# Nanobody design against a Caulobacter DUF4214 protein

The target is a DUF4214 domain-containing protein from an unclassified Caulobacter.

Target sequence: MTAGDRFIQSAPLKARFRDAHERRAYQRALEVARRIVDDPSLLEKGRAFLDRFVKDDPRQRRGYALWIETLRLEPEQVVRLLIADDEQGAFLRETAPVFTTISPDMARQLTSRSA

Starting nanobody, numbered sequentially along its chain: QVQLQESGGGLVQAGGSLRLSCAASGRGPFTYGMGWFRQAPGKEREFVAAITWIAGTTNYADSVKGRFTISRDNAKNTVYLQMNSLKPEDTAVYYCAADFIGSGGEESYYWGQGTQVTVSS

Modelled complex:
Amino acid sequence: MTAGDRFIQSAPLKARFRDAHERRAYQRALEVARRIVDDPSLLEKGRAFLDRFVKDDPRQRRGYALWIETLRLEPEQVVRLLIADDEQGAFLRETAPVFTTISPDMARQLTSRSA
Amino acid sequence: QVQLQESGGGLVQAGGSLRLSCAASGRGPFTYGMGWFRQAPGKEREFVAAITWIAGTTNYADSVKGRFTISRDNAKNTVYLQMNSLKPEDTAVYYCAADFIGSGGEESYYWGQGTQVTVSS
């Protein structure tokens, strides 16, 4: 059992979802959070992703601003915010940079569990 | 239905100090940051100071750097402006402002009613 696995097991998680799409998106965010706890250097990849993107619309500009602020925090605090069951957490998940790629096998597992 | 309530204004002699407070109340979207603006008679409203909610990153207008300090108390939904070494040109109505992010990412700004600060020479 990794540190990321222990983090997810002990964290207060979102339990209610409007639909299967929202649940699958949250499950992907949980996997991203778990990987960041196991390897905090993934946050650097997310920062590099943010630096490369052109922010042409208001939502992306607001997401960029919020993520730059969020990435000033310690890794554990970042992942707590990413998985939080509140409006801020939902916005962070919807505007998150790419931290890591979820494998095809894991994506299938997340999809089958959200049915 | 967010309300911002300022307090702490008043009359003070040059070189003196005041501390402004602004408390946010009501239900609303989540806060990106809060800050202070001021408007002197016959002038446009100008930025004074701001602080972000998540990381506490601060910004100040050049005219107040080193004299004013912004701080926050997240548990009380309150922002403070400590104003030291006050000058007559700091005389203005000071407005609290909050920058909220709505569910669609839209900008949602709230303003207080203002509090008068008067610095006599």

All structures and changes in binding described here are computed predictions, not measurements.

## 1. Y32F

Y32F, in the binder's CDR1, is predicted to stabilize the complex and becomes the parent, the design on which further swaps are made. Both rings rest against target A65, L66 and E69. Dropping the hydroxyl probably suits this partly nonpolar stretch of helix.

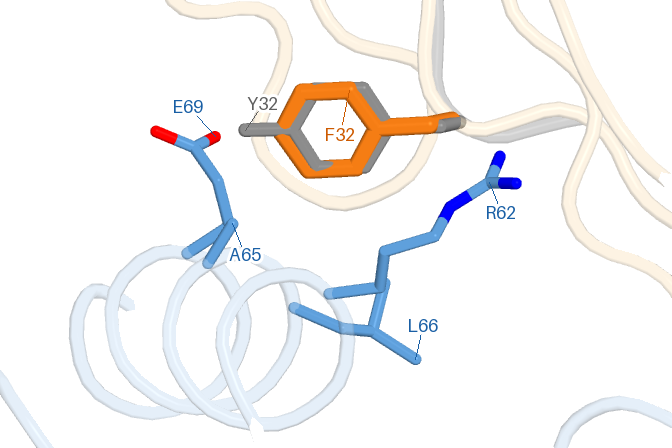
Y32F, with the old side chain gray, the new one orange, and target R62, A65, L66 and E69 blue. Throughout, dashed lines are the polar contacts of just the one model drawn; some don't hold up in repeat predictions, and the text doesn't count them.

## 2. A55T

With A55T in CDR2, predicted affinity falls sharply. Alanine lies against target E69 and R72, whereas threonine trades R72 for L73 and hydrogen-bonds to E69. Binder T57 loses its own bond to E69, suggesting that the branched side chain upsets a close-fitting arrangement. The parent keeps alanine.

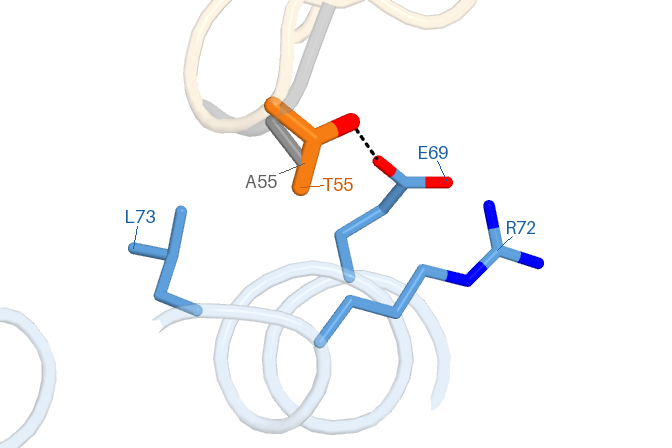
A55T beside target E69, R72 and L73.

## 3. E107P

E107P in CDR3 leaves predicted affinity about level and is not kept. Proline contacts target R62, as glutamate does. Binder I101 gains contact with target L66, and binder G104 a backbone hydrogen bond to target R59, without a net benefit.

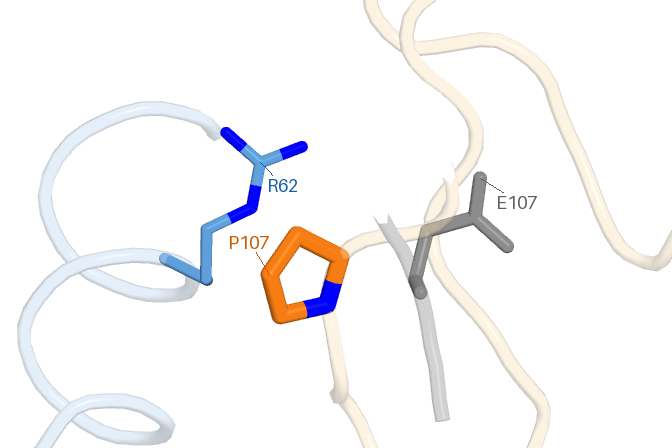
E107P next to target R62.

## 4. F32V+G105R+E107K

F32V+G105R+E107K is predicted to destabilize the complex, so the parent stays. Valine only grazes target R62 and L66, giving up the ring's packing against A65, L66 and E69. In CDR3, R105 loses glycine's faint contact with target R62, while K107 still lies against it. Lost packing or positive charge near that arginine could be responsible.

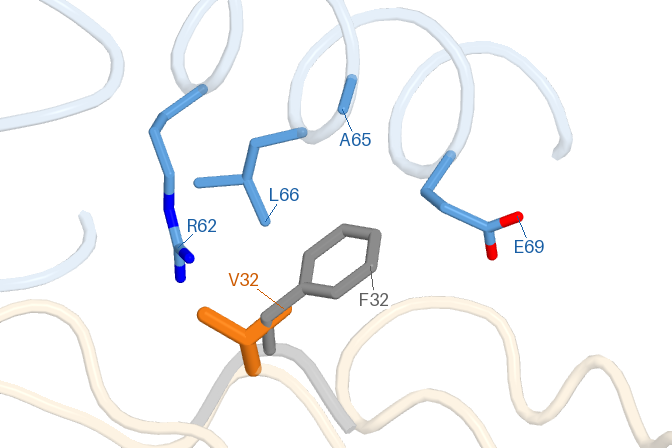
F32V with target R62, A65, L66 and E69.

## 5. F32H+A55L+T57I

Predicted affinity falls steeply with F32H+A55L+T57I, and the variant is dropped. It cannot be placed reliably on the target, so its contacts are unknown. In the parent, all three positions meet target E69. A more polar ring, extra bulk and loss of threonine's hydrogen-bonding hydroxyl might each disturb that site.

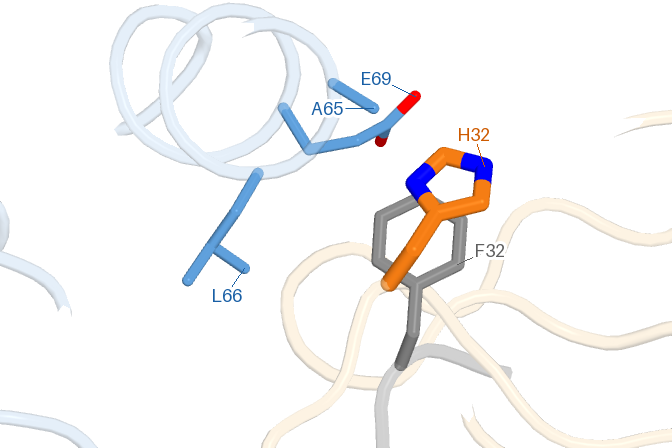
F32H with target A65, L66 and E69.

## 6. P29G+T31I+E106D

With P29G+T31I+E106D, predicted affinity rises, and all three swaps pass into the parent. Binder position 29 only brushes target E87 before and after, while positions 31 and 106 make no lasting contact. The contacts do not explain the gain, though replacing proline with glycine may let CDR1 settle differently.

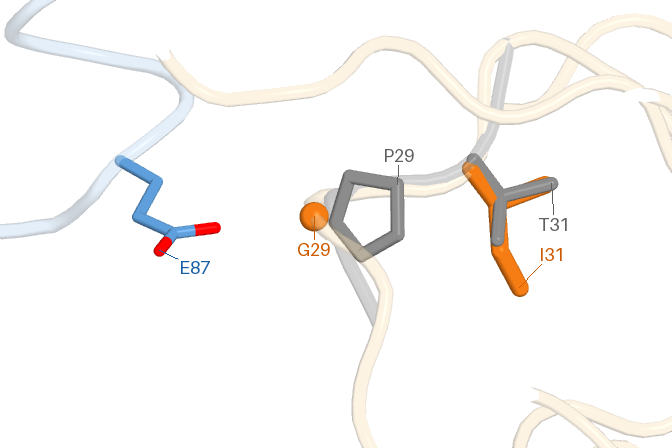
P29G and T31I, shown with target E87.

## 7. F30Y+T52S+G105D

F30Y+T52S+G105D is predicted to destabilize the complex greatly and is set aside. Its binding geometry is uncertain. In the parent, F30 nestles among target L66, E87, Q88 and F91, T52 hydrogen-bonds to target E69, and G105 skims target R62 and F91. Burying tyrosine's hydroxyl could be costly, but so could losing threonine's methyl or replacing a flexible glycine.

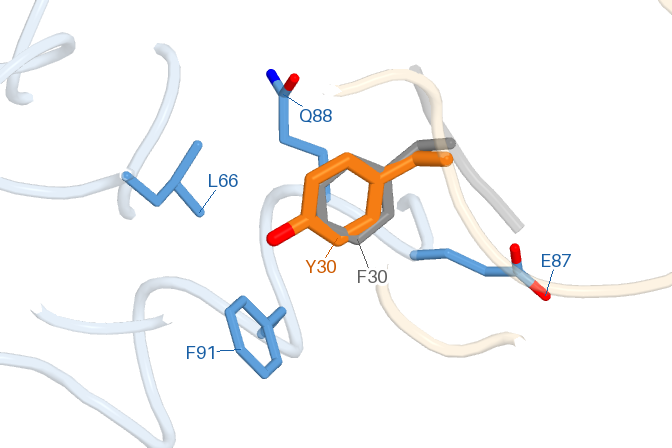
F30Y with target L66, E87, Q88 and F91.

## 8. G29V+F30K+I54F

G29V+F30K+I54F brings a large fall in predicted affinity, leaving the parent in place. No dependable model of this complex emerges. Lysine puts a charge where the binder's ring meets target L66 and F91, and phenylalanine may overfill the I54 site, lined by target L66, T70, L73, L81 and Q88. Valine could also restrict the loop near target E87.

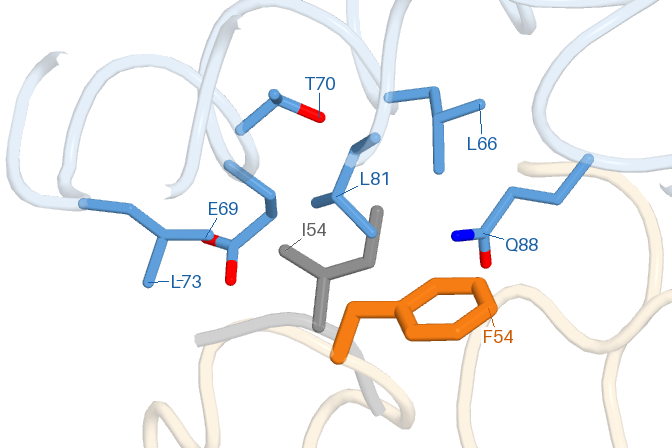
I54F overlaid on the parent's pose, with target L66, E69, T70, L73, L81 and Q88.

## 9. F100V

Predicted affinity holds roughly steady with F100V in CDR3. Neither side chain engages the target consistently, which probably explains the tolerance. Binder G29 gains a backbone hydrogen bond to target E87, but the swap is not carried forward.

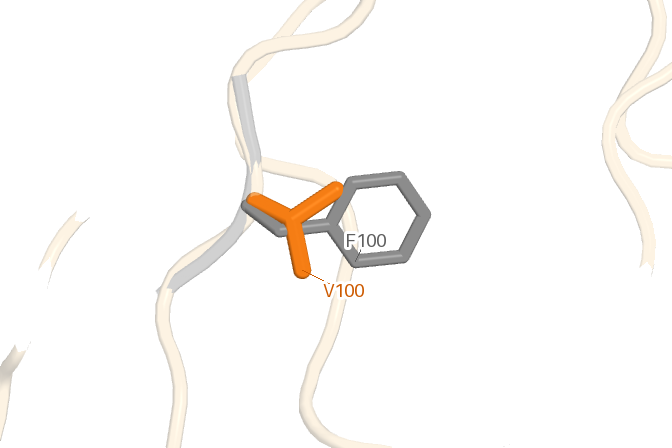
F100V, with no target residue near enough to draw.

## 10. I54V

I54V in CDR2 makes little difference to predicted affinity, and the parent retains isoleucine. The shorter valine keeps target T70 and L73 but no longer packs against L66, L81 or Q88. A new hydrogen bond from binder T57 to target R72 may offset the loss.

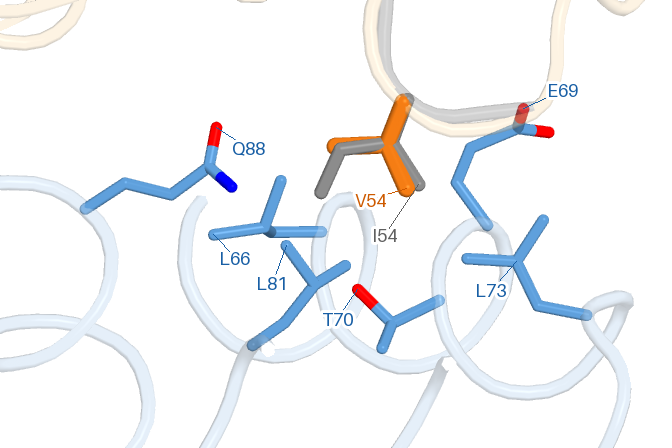
I54V among target L66, E69, T70, L73, L81 and Q88.

## 11. G33S+I101Y

G33S+I101Y is predicted to stabilize the complex, and this variant becomes the parent. Binder position 33 has no consistent target contact either way. Tyrosine, like isoleucine, lies against target R62 and F91, where a ring could add cation–π and aromatic interactions.

Elsewhere, the binder's G29 backbone gains a hydrogen bond to target E87 and its T57 gains one to target R72, while its E107 loses a salt bridge to target R62. Neither swap is tested alone, so the credit belongs to the pair.

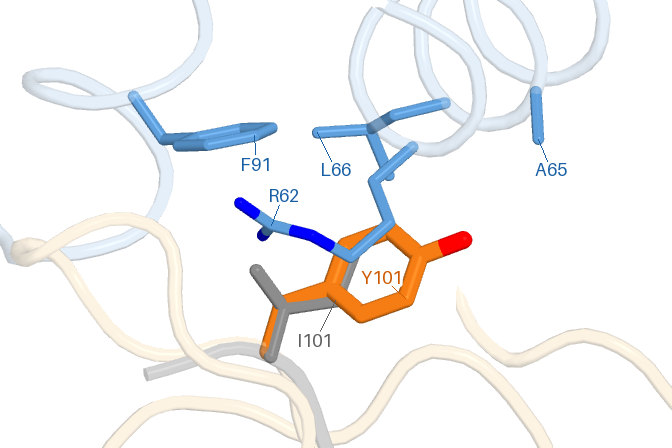
I101Y with target R62, A65, L66 and F91.

## 12. F30L

Predicted affinity falls with F30L, so phenylalanine stays. Leucine holds on to target E87 and Q88 but loses the nonpolar L66 and F91, and the bond from binder G29 to target E87 disappears. Binder F32 gains packing and binder E107 a salt bridge, both with target R62, but these do not compensate. The ring's reach appears to matter.

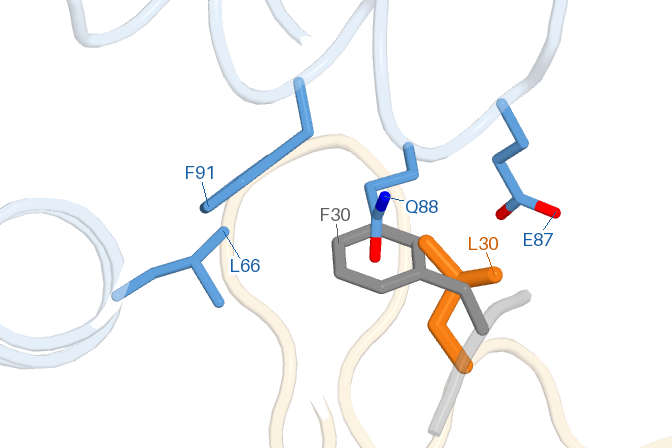
F30L beside target L66, E87, Q88 and F91.

## 13. G29A+F30D+G102Y

G29A+F30D+G102Y is predicted to destabilize the complex severely and is discarded. Its placement is too uncertain to assign contacts. Aspartate would remove the binder's ring and set a negative charge near target E87. The other swaps replace glycines, one bonded through its backbone to target E87 and one grazing target F91, and may add strain.

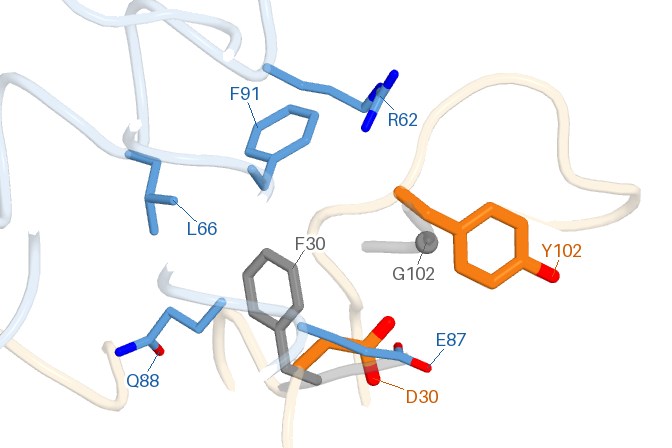
F30D and G102Y overlaid on the parent's pose, with target R62, L66, E87, Q88 and F91.

## 14. A55L+Y101L+G104L

With A55L+Y101L+G104L, predicted affinity falls a long way, and the parent is unchanged. The swapped positions keep their partners: 55 meets target E69 and R72, 101 meets target R62 and F91, and 104 has no stable contact. However, binder F32 loses target E69, and binder T57 its bond to target R72. Crowding at 55 would echo A55T, although losing the ring at 101 or the glycine at 104 may contribute.

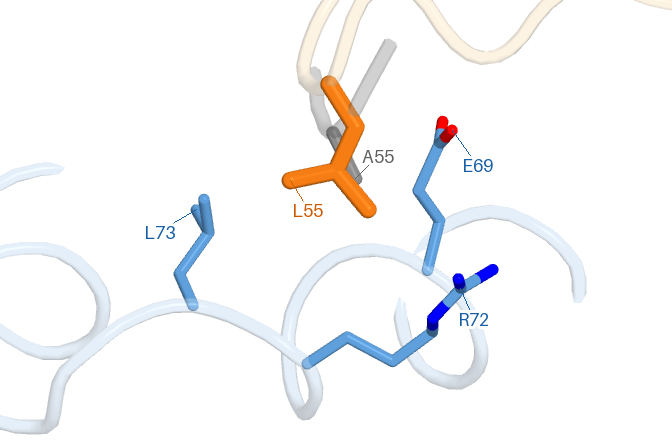
A55L beside target E69, R72 and L73.

## 15. F32N+T52Q

F32N+T52Q is predicted to destabilize the complex strongly and is not adopted. With no trustworthy bound structure, the parent offers the only clues. Asparagine removes the ring covering target A65, L66 and E69, and glutamine may be too long to reproduce threonine's hydrogen bond to E69.

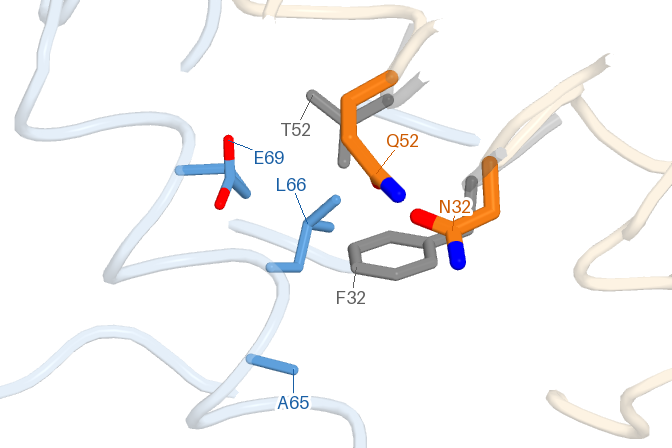
F32N and T52Q with target A65, L66 and E69.

## 16. G29F+D106L

For G29F+D106L, predicted affinity falls, and neither swap is kept. Glycine's backbone hydrogen bond to target E87 gives way to a glancing contact, while binder position 106 skims target R62 either way. Binder T57 also loses its bond to target R72. These losses may outweigh a new hydrogen bond from binder Y101 to the target's R62 backbone.

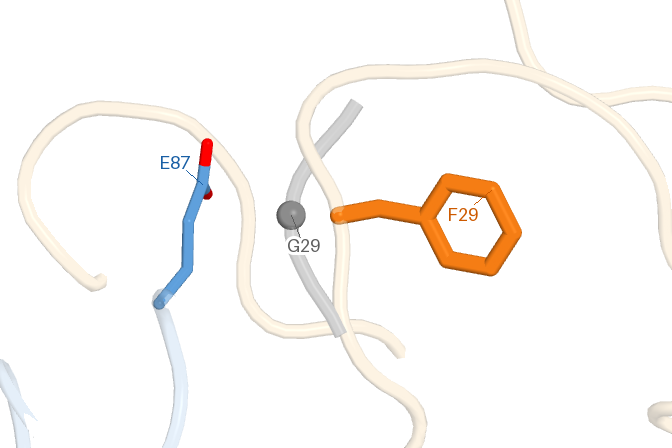
G29F next to target E87.

## Final design and what the predictions favor

The best design is variant 11, carrying P29G+T31I+Y32F+G33S+I101Y+E106D. Its predicted affinity is far above that of the start, and its interface is modelled with confidence.

Final sequence: QVQLQESGGGLVQAGGSLRLSCAASGRGGFIFSMGWFRQAPGKEREFVAAITWIAGTTNYADSVKGRFTISRDNAKNTVYLQMNSLKPEDTAVYYCAADFYGSGGDESYYWGQGTQVTVSS

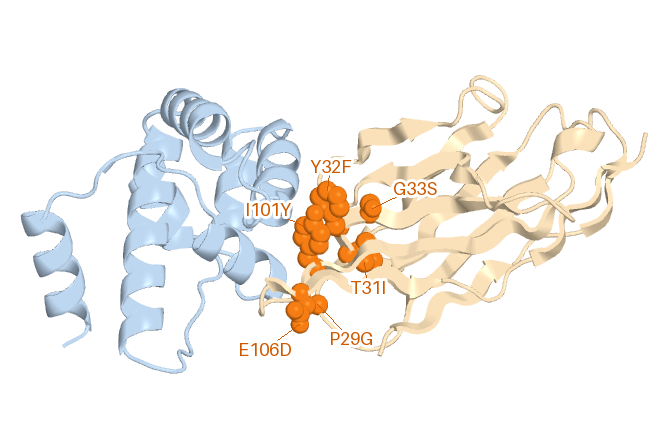
The final complex, with the target pale blue, the binder pale orange and side chains that differ from the start as orange spheres.

The predictions favor phenylalanines at binder positions 30 and 32, covering the nonpolar surface around target A65, L66 and F91. Leucine does less well at 30, as does tyrosine at 32. Glycine at 29 offers a backbone hydrogen bond to target E87.

In CDR2, they favor threonines at 52 and 57 to hydrogen-bond with target E69, with T57 also reaching target R72. Position 55 does best as a small alanine, and 54 accepts isoleucine or valine against target L73.

In CDR3, tyrosine at 101 appears to suit target R62 and F91, though its benefit is seen only alongside G33S. In the final model, binder G105 bonds through its backbone to target R62, and binder E107 forms a salt bridge with target R61. Valine at 100 and proline at 107 are tolerated in earlier parents.

The clearest things to avoid are losing the ring at 30 and enlarging 55. Charge or a hydroxyl at 30, and smaller or more polar residues at 32, also look unfavorable, though that evidence comes mostly from combined swaps.